# Side-chain edits in a minibinder against a STAS/SEC14 domain-containing protein

The target is a STAS/SEC14 domain-containing protein from Flavobacteriaceae, represented by this sequence: MRSVKNSRFYNEILEEFKYSFGELYVFQGYVISEIYEGETIGWECGEQMVKDVSSFLNTNGGDLIFITNRINSYSVIASDWLKFFKHSYSLKSYFVVSSNSVGTLNSTIEKLFFKKKIRHFNSLDEAILEAKSMLVESFDK

The starting design is a 65-residue minibinder with three helices: NPPKKFTKEEEEQFLMALAAAVLESPKEEKVLYAIEAGRKIIEEAEDKDEALELAEELLREIVNQ

The site is largely hydrophobic. One target helix presents A78, W81, L82 and F85, with the basic K83 and K86 alongside. Strands contribute Y94 and I118, loops add R70, V76, S90, L91, L105 and K117, and a further helical stretch carries I109, F113 and F114. The binder's first helix runs across target F85, W81 and Y94, its second lies near target L105, and its third rests against target L82.

All structures and outcomes are computed rather than measured, with changes in binding taken from a model's assessment of each interface. Each variant is built on the running best and compared with it.

## 1. M16W/A21L

M16W/A21L is expected to weaken the complex with the target, and the starting design remains the running best. In the first helix, binder M16 lies against target L91, S93 and K117, while binder A21 fits against target A78 and W81. The variant cannot be placed reliably, so its contacts are unknown. Both edits add bulk and may crowd the interface, but their effects cannot be separated.

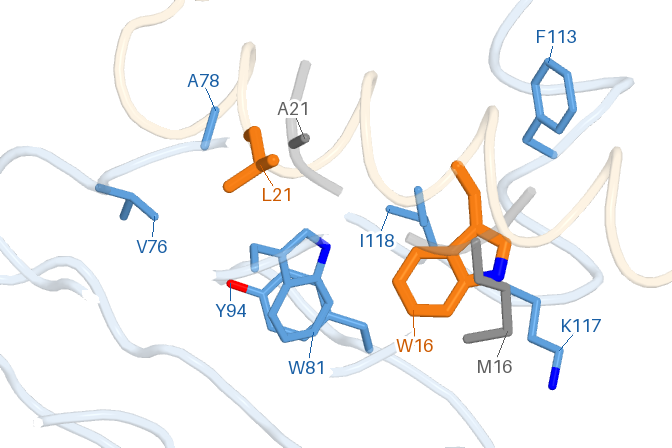
M16W/A21L, with old side chains in gray, new ones in orange, and target residues including A78, W81 and K117 in blue. These views use one predicted model apiece and draw its polar contacts as dashes; the description keeps to bonds found in a majority of the models.

## 2. E10V/L15M

For E10V/L15M, the predicted effect on binding is negligible, and the edits are not kept. Binder V10 gives up the glutamate's contact with target F85, while M15 grazes target L112, F113 and I118, where leucine had no consistent partner. The binder also shifts. Its E53 and E56 gain salt bridges to target K86 and K83, but E56 nears the like-charged target D80, and binder Q13 loses its hydrogen bond to the target L91 backbone. These changes may offset one another.

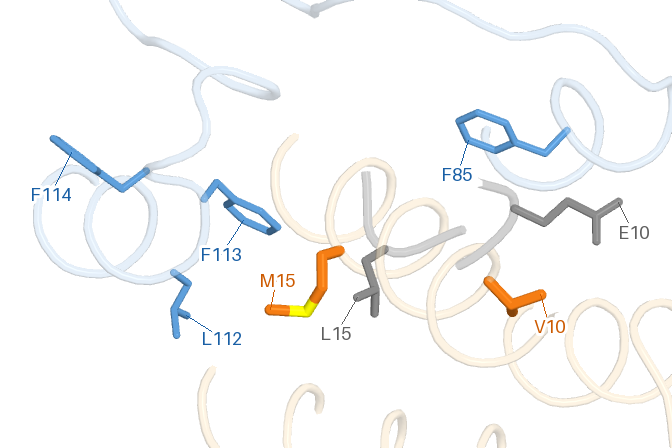
E10V/L15M, shown with target F85, L112, F113 and F114.

## 3. A20I

With A20I, modelled binding to the target rises, and this variant becomes the running best. Binder A20, in the first helix, touches target W81 and Y94. Isoleucine retains both and also reaches target I118. Its branched hydrocarbon side chain probably fills hydrophobic space that a methyl group leaves open, outweighing the loss of contact between binder E10 and target F85, and between binder A21 and target W81.

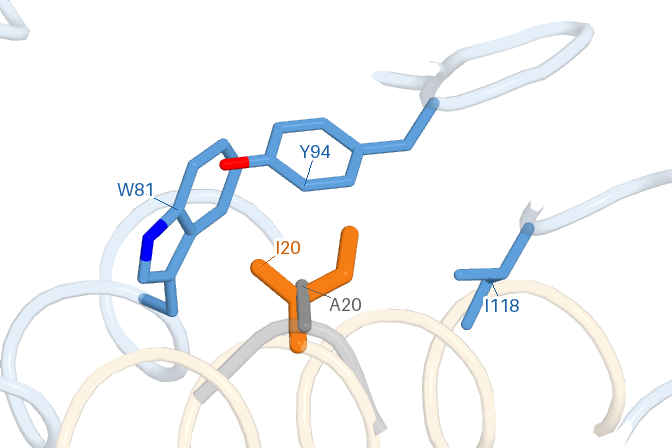
A20I, shown with target W81, Y94 and I118.

## 4. A19L/L52Q

Owing to A19L/L52Q, the predicted complex weakens, so the pair is set aside. Binder L19 presses against target F114 and I118, which alanine only brushes. In the third helix, Q52 keeps the leucine's contact with target K86 but exchanges target F85 for L82. Binder Q13 also loses target F85, and binder L59 loses target L82. A polar amide may suit this hydrophobic patch poorly, although the extra bulk at position 19 could equally be responsible.

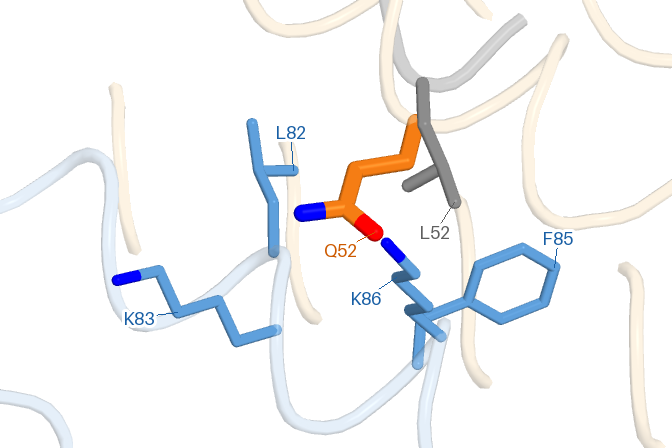
L52Q, shown with target L82, K83, F85 and K86.

## 5. Q13N/M16R

In the Q13N/M16R variant, predicted recognition of the target is far poorer than in the running best, which stands. Before the edits, binder Q13 touches target F85 and S90 and hydrogen-bonds to the L91 backbone, while binder M16 lies among target L91, S93, K117 and I118. The variant has no dependable placement. Asparagine may be too short for the hydrogen bond, and arginine may bring an unwelcome positive charge close to target K117.

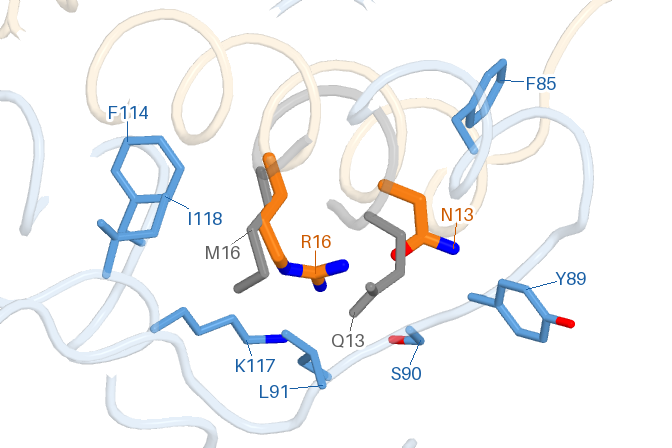
Q13N/M16R, shown with target F85, S90, L91, K117 and I118.

## 6. L23I/V63Q

L23I/V63Q is expected to strengthen the complex, and both edits join A20I in the running best. Binder L23 rests on target L105, whereas I23 only skims L105 and I118. In the third helix, binder Q63 just reaches target A78, where valine had no lasting contact. Elsewhere, binder K48 gains a hydrogen bond to the target K86 backbone, and binder I20 loses target I118. These mixed changes do not clearly explain the gain.

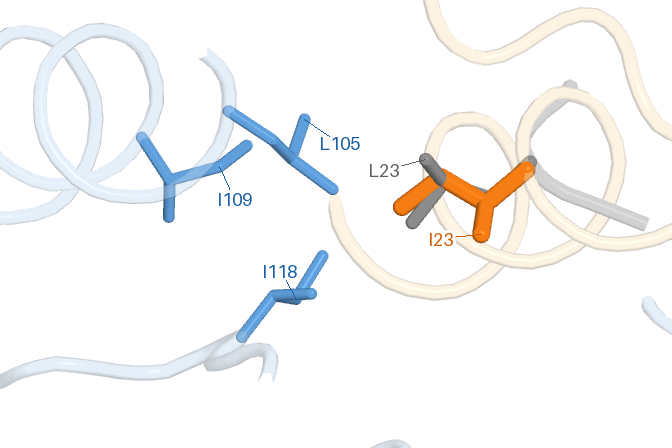
L23I, shown with target L105, I109 and I118.

## 7. L18R

For L18R, the predicted effect on binding is strongly unfavorable, and leucine stays. Binder L18, in the first helix, makes only marginal contact with target L82, and the arginine variant cannot be positioned with confidence. So light a contact hardly accounts for so large a loss. A long, charged side chain may be poorly tolerated beside this hydrophobic surface, or may disturb the binder's own packing.

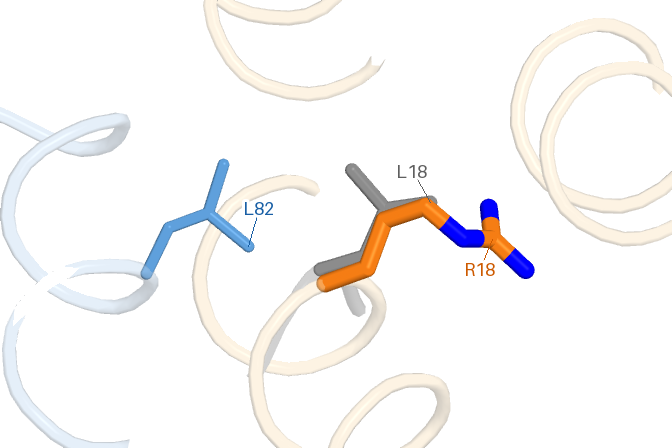
L18R, shown with target L82.

## 8. A17I/L52I

With A17I/L52I, modelled binding rises sharply, and both edits are carried forward. Binder A17 scarcely reaches target W81 and F85, whereas I17 settles against target W81 and F84. Binder I52 meets target L82, F85 and K86, as leucine does. Along the first helix, binder F14, A19 and I20 gain target L82, F114 and L91, respectively, although binder K48 loses its hydrogen bond. Better filling of the space beside the aromatic rings is a plausible cause, but neither edit is tested alone.

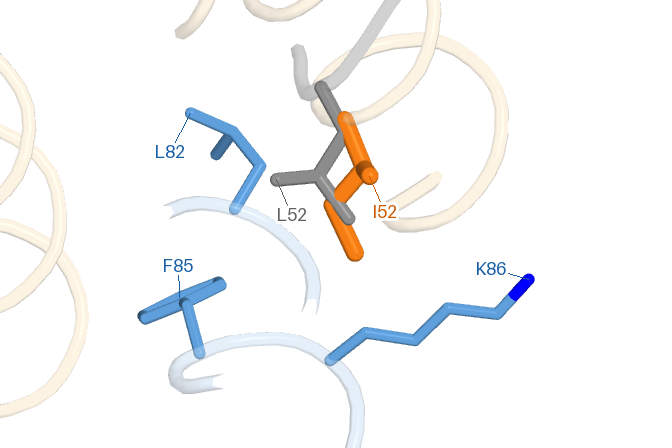
L52I, shown with target L82, F85 and K86.

## 9. F14Y/Q63F

Owing to F14Y/Q63F, the computed complex weakens greatly, and the running best is retained. Binder Y14 touches target L82 and F85 as phenylalanine does, but brings a hydroxyl to a nonpolar patch. In the running best, binder Q63 now hydrogen-bonds to the backbone of target V76 and A78. F63 still touches A78 but cannot form those bonds. Binder I52 and L59 also lose target L82. Either edit could underlie the decline.

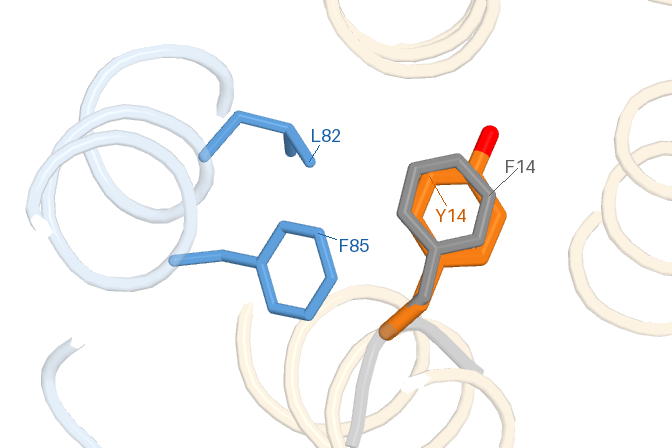
F14Y, shown with target L82 and F85.

## 10. E24A

In the E24A variant, predicted recognition of the target is about equal to that of the running best, and the edit is not adopted. Binder E24, in the first helix, forms a salt bridge with target R70, hydrogen-bonds to Y94 and lies against V76 and Y94. Alanine keeps only V76. Compensation may come from a new salt bridge between binder E12 and target K117, and from binder L32 meeting target T108 and L112.

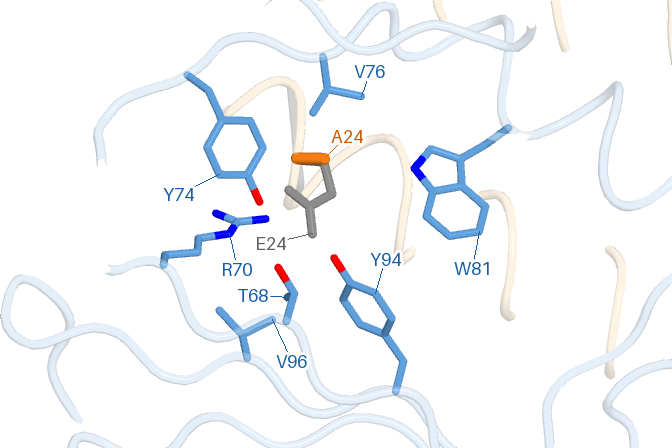
E24A, shown with target R70, V76 and Y94.

## 11. I20Y

I20Y is expected to weaken the complex severely, so isoleucine remains. Binder I20 nestles among target W81, L91, Y94 and I118, while tyrosine retains only W81 and Y94. Binder A19 also loses target F114. Since isoleucine outperforms both alanine and tyrosine, this pocket appears to suit a medium aliphatic side chain, and a rigid ring with a polar tip probably fits it poorly.

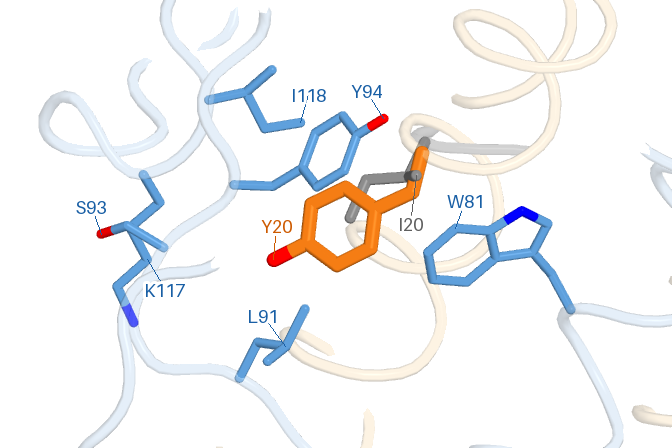
I20Y, shown with target W81, L91, Y94 and I118.

## 12. E24Q

For E24Q, the predicted effect on binding is highly unfavorable, and glutamate is kept. Binder Q24 replaces the salt bridge to target R70 with a hydrogen bond and still bonds to target Y94. Binder F14 and I52 lose target L82, and binder A21 loses target W81. Loss of charge alone cannot explain the outcome, because alanine is tolerated here. The poorer packing elsewhere may matter more, though why glutamine would cause it is unclear.

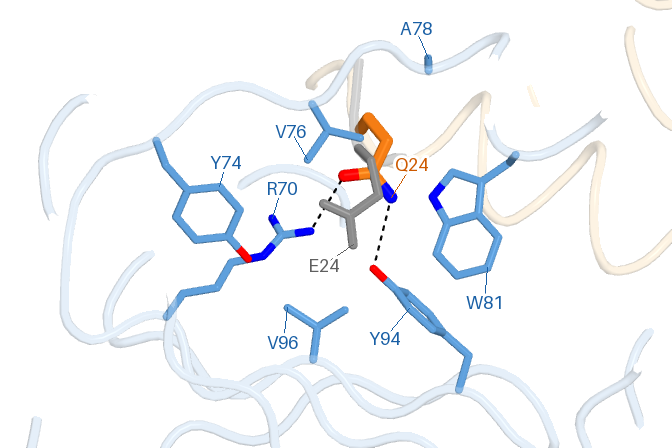
E24Q, shown with target R70, V76, A78 and Y94.

## 13. L15P/I23V

With L15P/I23V, modelled binding drops, and neither edit is retained. Binder P15 loses the leucine's faint contact with target F114, while V23 touches target L105 as isoleucine does. Binder E9 gains hydrogen bonds to target N60 and S90, but binder F6 and Q13 lose target F85, and binder F14 loses target L82. Proline lacks a backbone amide hydrogen and may distort the first helix, although the smaller valine could also contribute.

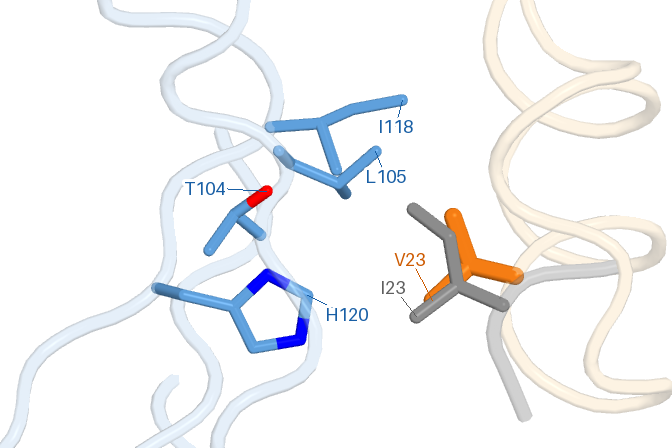
I23V, shown with target T104, L105 and I118.

## 14. L32E/L54K

After L32E/L54K, the predicted complex stays about as strong as before, and the running best is unchanged. In the second helix, binder L32 touches target I109, whereas E32 touches target L112. Binder position 54 has no persistent target contact as either leucine or lysine. Both positions probably lie far enough from the center of the interface to accommodate a charge.

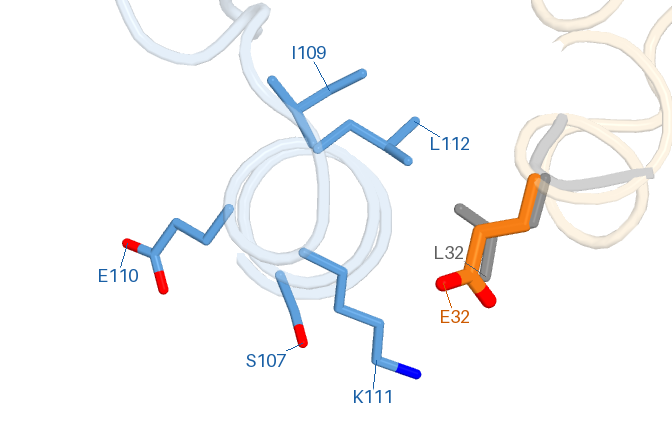
L32E, shown with target I109 and L112.

## 15. Q13E/A55G

In the Q13E/A55G variant, computed recognition roughly matches that of the running best, and the pair is not carried forward. Binder E13 stays against target F85 and hydrogen-bonds to target S90, in place of the glutamine's bond to the L91 backbone. Binder G55 retains little of the alanine's contact with target L82, and binder I52 loses that residue too. Binder I17 and L18 now reach it, which may make up the difference.

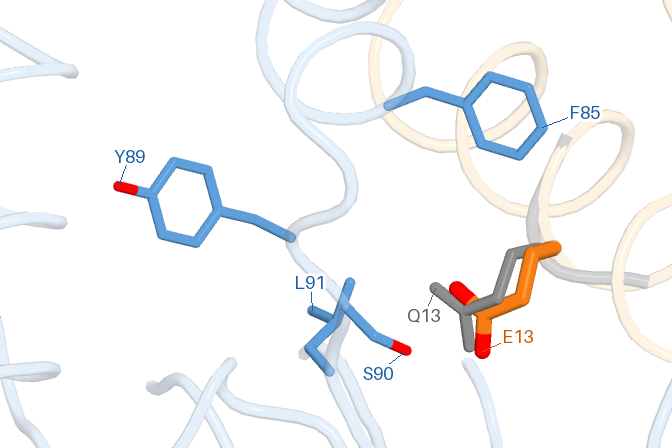
Q13E, shown with target F85, S90 and L91.

## 16. F6W

F6W is expected to weaken the complex, and phenylalanine stays. From the loop before the binder's first helix, either ring lies against target F85. With tryptophan, however, binder F14, I20 and A21 lose target L82, L91 and W81, respectively, while binder I17 gains target L82. The larger ring may alter how the first helix sits on the site.

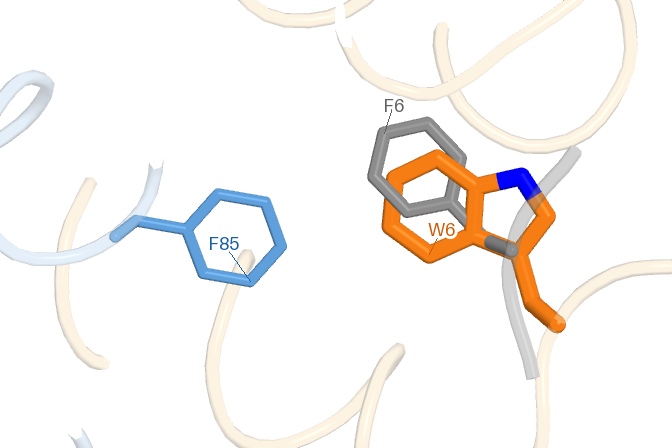
F6W, shown with target F85.

## 17. A21G/E56K

For A21G/E56K, the prediction is essentially no effect on binding, and the edits are not kept. Binder G21 only brushes target A78 and W81, against which alanine fits closely. Binder K56 preserves the glutamate's contacts with target S79 and L82 but loses the salt bridge to K83. That bridge may contribute little, or new contacts may compensate, including those of binder L32 and I35 with target L112.

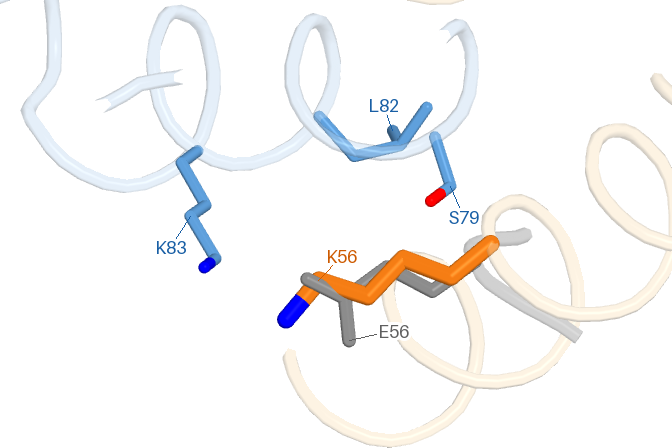
E56K, shown with target S79, L82 and K83.

## The final design and the preferences of the site

The best design overall is variant 8, which carries A17I/A20I/L23I/L52I/V63Q and is predicted to bind far better than the start.

Its sequence is: NPPKKFTKEEEEQFLMILAIAVIESPKEEKVLYAIEAGRKIIEEAEDKDEAIELAEELLREIQNQ

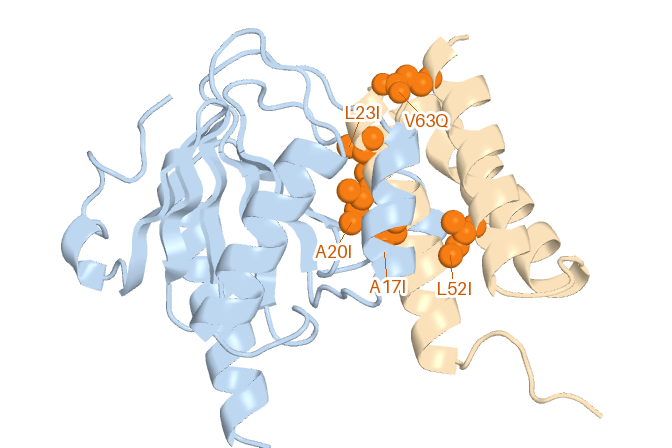
The whole final complex, with the target in pale blue, the binder in pale orange and side chains that differ from the start as orange spheres.

The predictions favor a first helix that fills the hydrophobic surface around target W81, F84, L91, Y94 and I118 with aliphatic side chains. Isoleucine at binder position 20 has the most direct support, and isoleucines at 17 and 52 give a large predicted gain together. Binder M16 and A21 flank this core, while binder F6, F14, I52 and L59 cover the patch formed by target L82 and F85.

Around these contacts, the favored design uses binder Q13 and Q63 to hydrogen-bond to the target backbone, although Q63 is supported only jointly with I23. Individual salt bridges appear dispensable, yet binder position 24 is selective, accepting glutamate or alanine but not glutamine. Changes of charge at binder positions 13, 32, 54 and 56 are tolerated in the pairs tested.

The predictions argue against tyrosine at binder position 20, tryptophan at 6 and arginine at 18. More tentatively, because the evidence comes from paired edits, they disfavor extra bulk at 16, 19 and 21, positive charge at 16, a shorter side chain at 13, added polarity at 14 and 52, an aromatic ring at 63 and proline within the first helix.